Tuning a minibinder against a Rhodococcus integration host factor-like protein

How do you grip a surface crowded with arginines? Their charged tips invite carboxylates and hydrogen bond acceptors, while their long stems can rest against nonpolar side chains, and any pairing has to repay the cost of displacing water. That is the problem at this site on the integration host factor-like helix-two turn-helix domain-containing protein from Rhodococcus, where basic residues lie among small hydrophobic patches.

Target sequence: MPDLSAEQRADARRVALEARTVRARALTEISAGRWTVPRLLAAAQAERALARTKVEAVLRALPGVGPVGSRVLLARAGIAENRRVGALTERQRRSLTEITEYPIRWRSDRIG

Starting binder, 91 residues: MSAREEARRLYRELAPKVDKLYDFLDYYEAKAEEIGDPDAPEVQELKEALKAYYEKLLPKFERLRELYREIGGEINSTEFDIDLREFEEVL

Modelled complex:
């Protein structure tokens, strides 16, 4: 790791926590069914903290999708587990939208 | 050690470091925006630290891609693939 001062590390943690809070609010909207995945993708265009949300986390927030289910959906969409929303290619955005438009078909078994 | 075992082990090592890279990138960008001067010493210090950490990891990212190709995964097959384009654009 690079040598950051203790003050810089504390500052970085604060920035990370603020970003995490923004992402958590959006993920709550997904879990509640109030947002669709395309809605979150659109919001991320104007919000850097949302753009840096892992696609895996978005999928895991969907009702009925757990850790195994999210990995299955990622594989089907051709998206790496570490990929963030803002870094999706056009093809990946389209694929993710298609996969999440049919949640019953993509709902994993009771593992998640 | 099989290529698949080595790839999984390397991915487990690298994945949390990618998370750290993104946290670092967020901090660098937040500080640059706060100061409003990309040439400011504090901003440059953070950029160089981020670059050094990124460059230290590059050989392992390259090794992981080689392993995944060897085990018969397509380059676009996504288990263990790690996307670095955002860092290449900044650094």
């Amino acid at each position: 790791m690079p040598d950051l001062s203790a003050e810089q590390r504390a500052d970085a943690r604060r920035v990370a926590l603020e970003a995490r809070t923004v992402r958590a609010r959006a993920l709550t909207e997904i879990s509640a069914g109030r947002w669709t995945v395309p809605r979150l993708l659109a919001a991320a265009q104007a919000e850097r903290a949302l753009a840096r949300t892992k696609v895996e986390a978005v999928l895991r927030a969907l009702p009925g999708v757990g850790p195994v289910g999210s990995r299955v959906l990622l594989a089907r969409a051709g998206i790496a587990e570490n990929r963030r929303v803002g870094a999706l290619t056009e093809r990946q955005r389209r694929s993710l939208t298609e996969i999440t438009e049919y949640p019953i078909r993509w709902r994993s078994d009771r593992i998640g | 050690m099989s290529a698949r075992e080595e790839a999984r082990r390397l991915y487990r090592e690298l994945a949390p470091k990618v998370d750290k890279l993104y946290d670092f990138l967020d901090y660098y960008e937040a500080k640059a925006e706060e100061i409003g001067d990309p040439d400011a010493p504090e901003v440059q210090e953070l950029k160089e630290a981020l670059k050094a950490y990124y460059e230290k990891l590059l050989p392992k990212f390259e090794r992981l891609r080689e392993l995944y190709r060897e085990i018969g995964g397509e380059i676009n097959s996504t288990e263990f693939d790690i996307d670095l384009r955002e860092f290449e654009e900044v650094l």

All structures and binding effects here are computed rather than measured, so they may be mistaken.

At the start, the binder's first helix makes most of the contacts. Its Asp19 pairs with target Lys54 and Arg84, while its Tyr22, Leu25, Asp26 and Glu29 gather around target Arg52. The second helix meets the target's N-terminus, and a binder loop runs past target Ala80, Asn82 and Arg83. Substitutions always refer to the binder, and each trial is built on and compared with the best design so far.

1. p.Asp83Gln is predicted to impair binding severely. Binder Asp83, in the loop, lies against target Arg83 and forms a salt bridge with it. Neutral glutamine cannot keep that charge pairing, which may explain the loss, but the variant cannot be placed reliably, so its contacts are unknown. Aspartate stays.

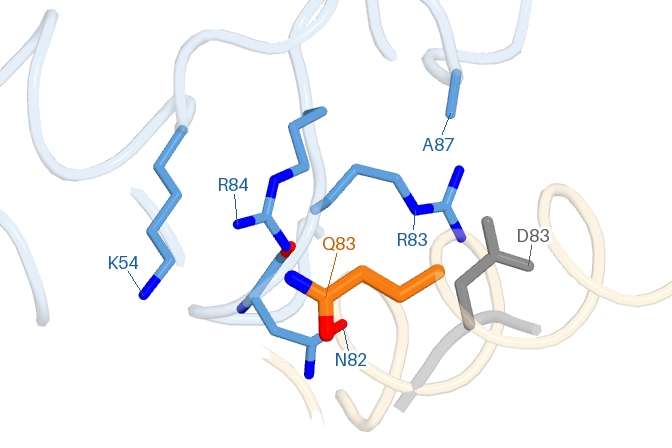
p.Asp83Gln laid onto the earlier pose, with the old side chain gray, the new one orange, and target Lys54, Asn82, Arg83, Arg84 and Ala87 blue. The close-ups each come from a single predicted structure, whose polar contacts are dashed; the description keeps to bonds found in a majority of the models.

2. p.Leu25Phe + p.Glu86Tyr is predicted to be very damaging. Both original residues engage target Arg52, Leu25 by packing from the first helix and Glu86 by a salt bridge from the third. Aromatic rings might crowd that arginine, but no dependable binding arrangement emerges, and neither substitution can be blamed alone. Both are dropped.

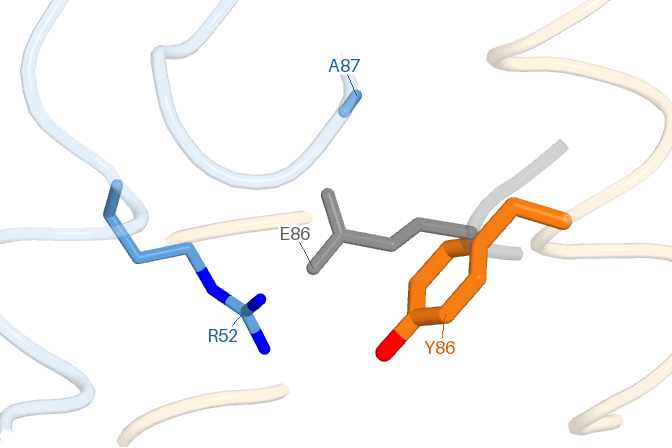
p.Glu86Tyr with target Arg52 and Ala87.

3. p.Leu46Arg is predicted to diminish binding. In the second helix, leucine only grazes target Leu4 and Gln8, whereas arginine forms a salt bridge with target Asp11. Binder Glu45 also gains a hydrogen bond to target Gln8. However, binder Lys31 loses its own bridge to that aspartate and binder Tyr53 leaves target Pro2, so the new pairing seems to displace existing ones. Leucine is retained.

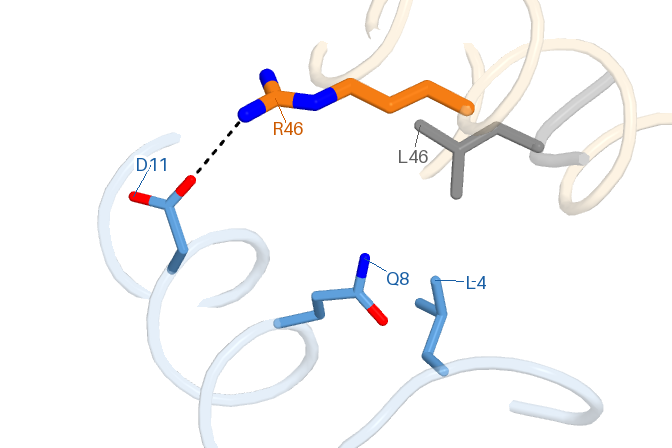
p.Leu46Arg with target Leu4, Gln8 and Asp11.

4. p.Lys31Arg is predicted to be tolerated, with little change. The first-helix lysine pairs with target Asp11, while arginine finds no lasting partner. Binder Asp81 picks up packing against target Ala80, so either that compensates or the bridge contributes little. Lysine stays.

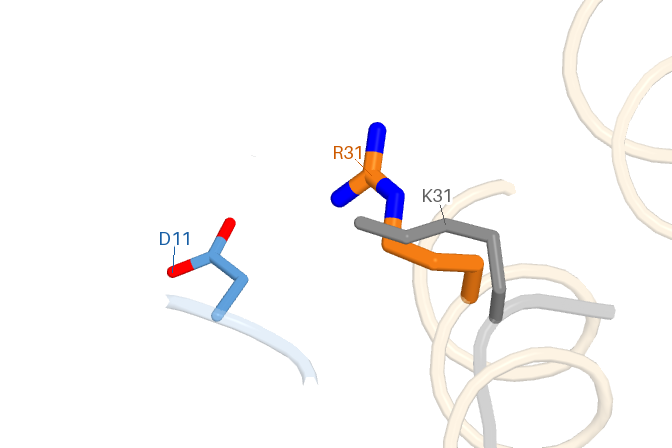
p.Lys31Arg with target Asp11.

5. p.Glu86Pro is predicted to improve binding. This third-helix position gives up its salt bridge to target Arg52 without forming a steady replacement, and binder Asp83 stops packing against target Arg83. The contacts do not explain the gain, though proline might usefully restrict the backbone near the loop. This becomes the best design so far.

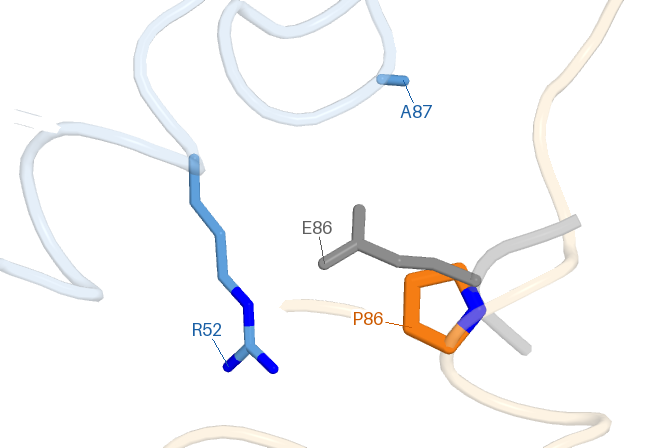
p.Glu86Pro with target Arg52 and Ala87.

6. Together, p.Phe24Ile + p.Asp81Glu are predicted to impair binding. In the first helix, position 24 trades target Pro2 for Met1. In the loop, position 81 keeps a salt bridge to target Arg83 but loses its packing against target Ala80, while binder Glu45 gains a hydrogen bond to target Gln8. Isoleucine's branching or glutamate's extra length could be responsible, and neither is kept.

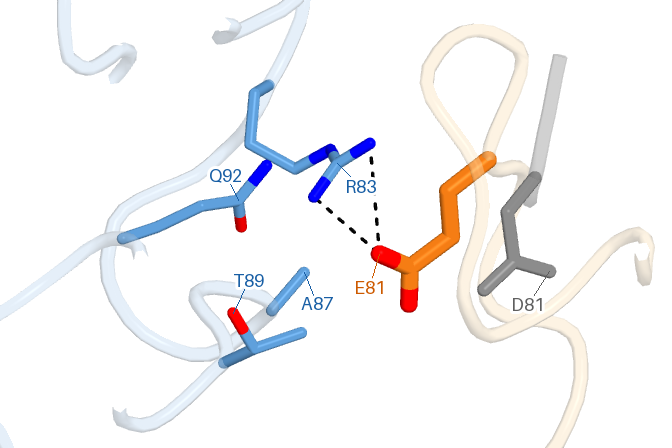
p.Asp81Glu, with the old binder laid onto the new pose, beside target Arg83, Ala87, Thr89 and Gln92.

7. p.Phe24Leu is predicted to leave binding about the same. Leucine rests against target Pro2 as phenylalanine did, suggesting that this contact needs no aromatic ring. New packing elsewhere, including binder Lys20 against target Met1, brings no clear benefit, so phenylalanine remains.

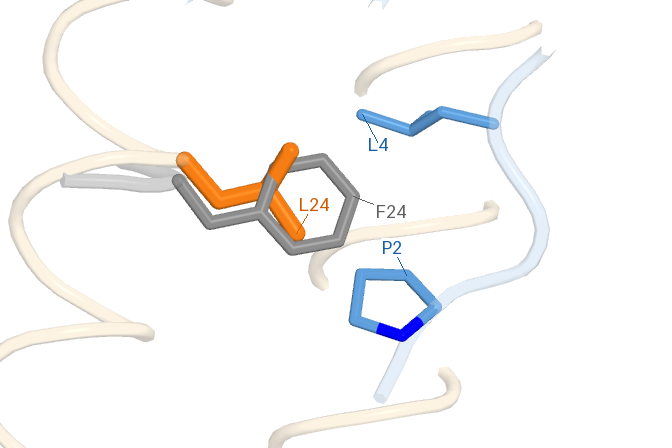
p.Phe24Leu with target Pro2 and Leu4.

8. p.Asp26Phe + p.Asp83Leu is predicted to be damaging. Binder Asp26 had salt bridges to target Arg23 and Arg52, and binder Asp83 to target Arg83. The binder now docks differently, with its Phe26 against target Ala12, Arg13, Ala16 and Leu17 and its Leu83 lacking a steady partner. Nonpolar packing apparently fails to replace the charge pairs, although the two effects cannot be separated. Both aspartates stay.

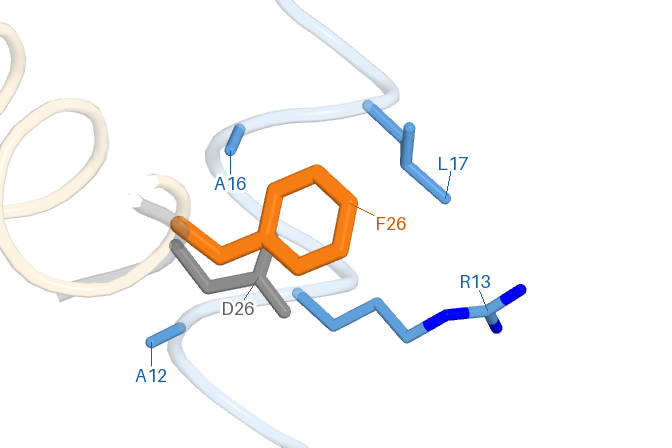
p.Asp26Phe, with the old binder laid onto the new pose, beside target Ala12, Arg13, Ala16 and Leu17.

9. p.Tyr27Leu is predicted to be roughly neutral. The first-helix tyrosine covers target Asp11, Ala12 and Val15. Leucine keeps all but the valine, and binder Leu46 gains contact with target Gln8. A smaller hydrophobic residue seems adequate here, but it is not carried forward.

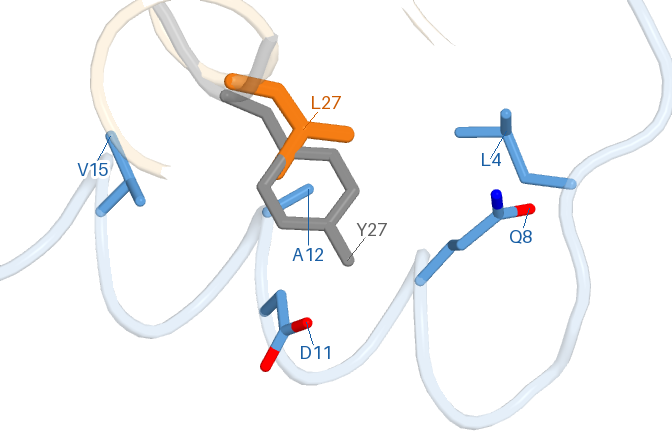
p.Tyr27Leu with target Leu4, Gln8, Asp11, Ala12 and Val15.

10. p.Leu25Ala is predicted to diminish binding sharply. Alanine loses leucine's packing against target Arg52, and the binder shifts, with its Lys20 now meeting target Met1. Leucine's bulk probably helps seat the helix, and it is retained.

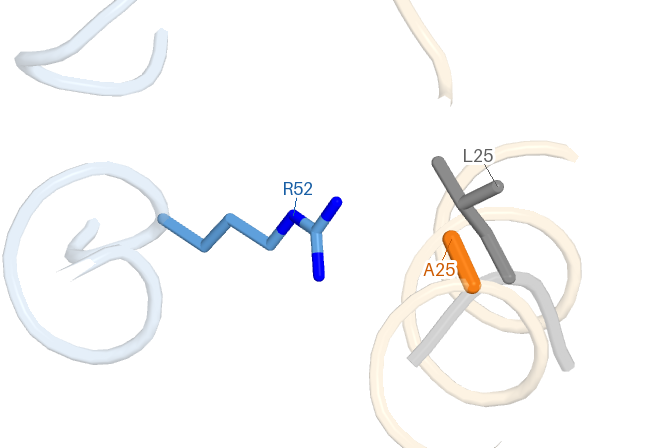
p.Leu25Ala with target Arg52.

11. p.Leu25Trp is predicted to impair binding greatly. Tryptophan still lies against target Arg52, and binder Asp26 adds packing there, so the contacts offer no obvious cause. Taken with the alanine result, this suggests that the position needs a particular size and shape. Leucine stays.

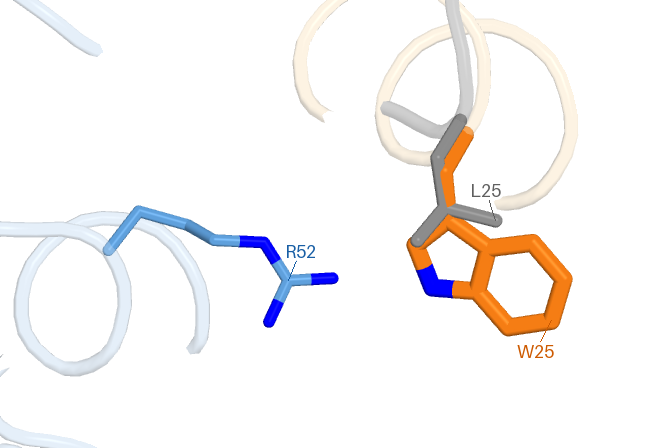
p.Leu25Trp with target Arg52.

12. p.Tyr53Ile is predicted to be tolerated, without a clear gain. By now this second-helix tyrosine has no persistent target contact. Isoleucine reaches target Pro2, as does binder Ala49, but extra packing at this terminal segment seems to be worth little. The substitution is set aside.

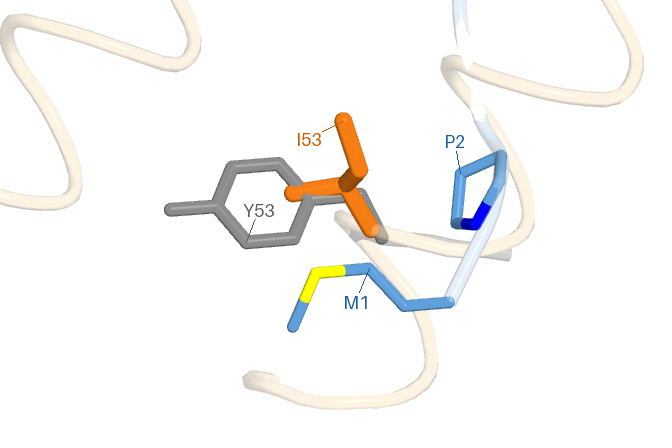
p.Tyr53Ile with target Met1 and Pro2.

13. p.Tyr53Arg + p.Thr78Met is predicted to boost binding. Unlike tyrosine, binder Arg53 donates a hydrogen bond to the backbone of target Pro2. In the loop, threonine had skimmed target Gly78, Ile79 and Ala80, and methionine only brushes the alanine. The binder also shifts, and its Phe24 leaves target Pro2. The hydrogen bond or the altered seating may help, but neither substitution is isolated. Both enter the best design so far.

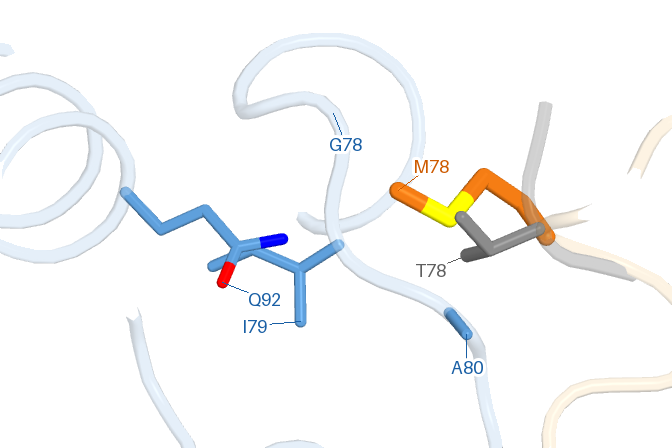
p.Thr78Met with target Gly78, Ile79, Ala80 and Gln92.

14. p.Glu29Gln is predicted to be advantageous. This first-helix position exchanges salt bridges to target Arg48 and Arg52 for hydrogen bonds, while still resting against Arg48. Binder Asp26 now packs against both arginines, and binder Tyr27 hydrogen bonds to target Asp11. A neutral amide may be cheaper to bury and may relieve repulsion among neighboring binder acids. Glutamine is carried forward.

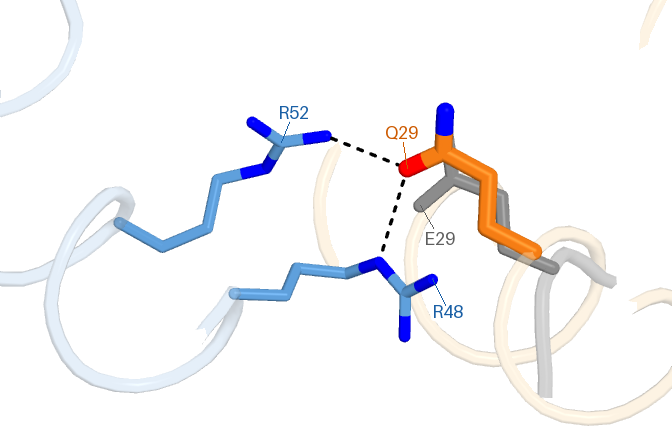
p.Glu29Gln with target Arg48 and Arg52.

15. p.Pro86Val is predicted to diminish binding. Either residue makes only glancing contact with target Arg52, so the effect looks indirect. Binder Asp26 loses its packing against target Arg48 and Arg52, and binder Tyr27 trades target Val15 for Leu4. Gains such as a hydrogen bond from binder Tyr11 to the backbone of target Asn82 apparently fall short. This fits a backbone-shaping role for proline, which stays.

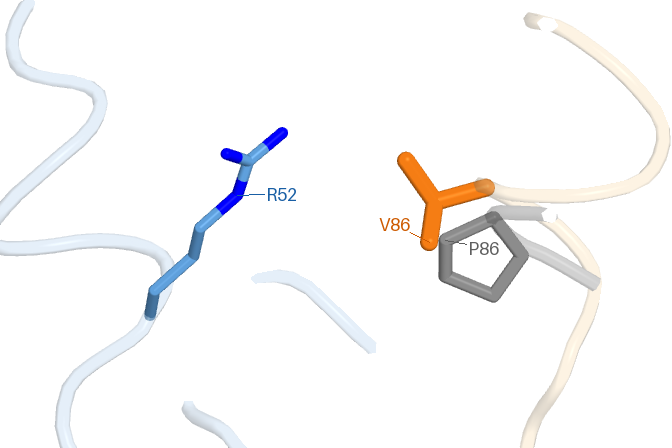
p.Pro86Val with target Arg52.

16. p.Tyr11Arg + p.Asn76Ser is predicted to impair binding. First-helix position 11 grazes target Asn82 before and after, while loop position 76 loses a faint contact with target Arg83. Binder Asp83 gains packing against target Ala87, but the binder's Asp26 packing and Tyr27 hydrogen bond from trial 14 disappear. Extra positive charge near a basic surface could contribute, as could a changed loop. Neither substitution is kept.

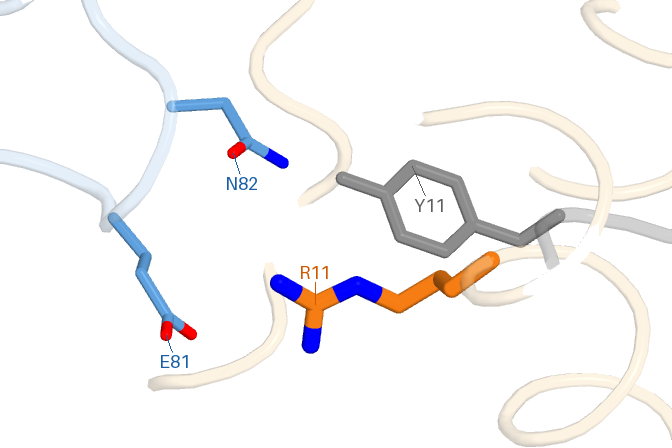
p.Tyr11Arg with target Glu81 and Asn82.

17. p.Asp81Tyr is predicted to be damaging. The loop aspartate hydrogen bonds through its backbone to target Asn82, and engages both the backbone and the charge of target Arg83. Tyrosine keeps the packing against target Ala80 and leans on the arginine, but forfeits those polar links, the likely reason for the decline. Farther away, binder Glu34 loses its salt bridge to target Arg14. Aspartate stays.

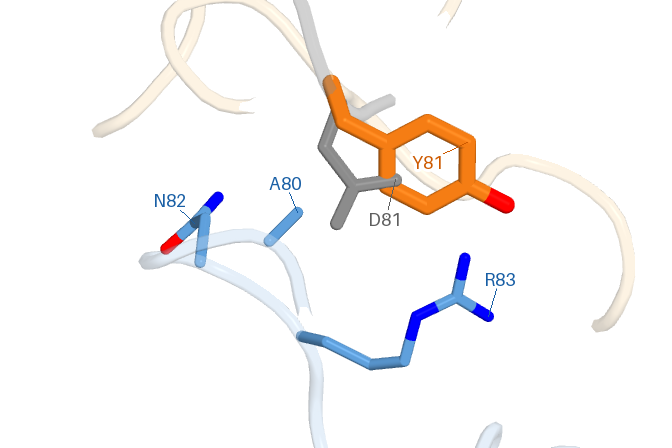
p.Asp81Tyr with target Ala80, Asn82 and Arg83.

The best design overall comes from trial 14 and carries p.Glu29Gln + p.Tyr53Arg + p.Thr78Met + p.Glu86Pro. It is predicted to bind far better than the starting design, with a confidently modelled interface.

Final sequence: MSAREEARRLYRELAPKVDKLYDFLDYYQAKAEEIGDPDAPEVQELKEALKARYEKLLPKFERLRELYREIGGEINSMEFDIDLRPFEEVL

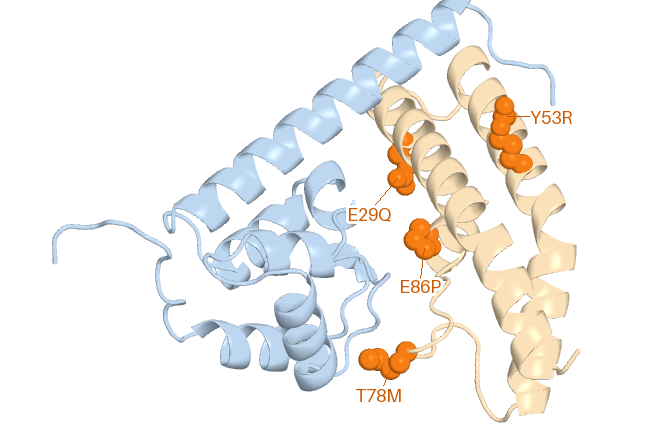
The whole final complex, with the target pale blue, the binder pale orange, and side chains that differ from the start as orange spheres.

So what does this target want? The predictions favor a first helix that mixes charge with packing: binder Asp19 and Asp26 pair with the basic surface, binder Tyr22 lies against target Arg52 and Arg84, and a neutral amide at binder position 29 meets target Arg48 and Arg52. Asp19 and Tyr22 are never varied, so their roles rest on modelled contacts alone. Leucine is strongly preferred at binder position 25, even though it has no steady contact in the final model, while positions 24 and 27 accept either their aromatic residue or leucine.

In the binder loop, the predictions favor aspartates at 81 and 83 near target Arg83, although only the former holds a steady contact in the final model. They also favor proline at 86 and the combination of Arg53 with Met78, which ends up against target Gly78, Ile79 and Ala80. They argue against removing the loop acids, making position 25 much smaller or larger, and adding a salt bridge that merely takes over another residue's partner.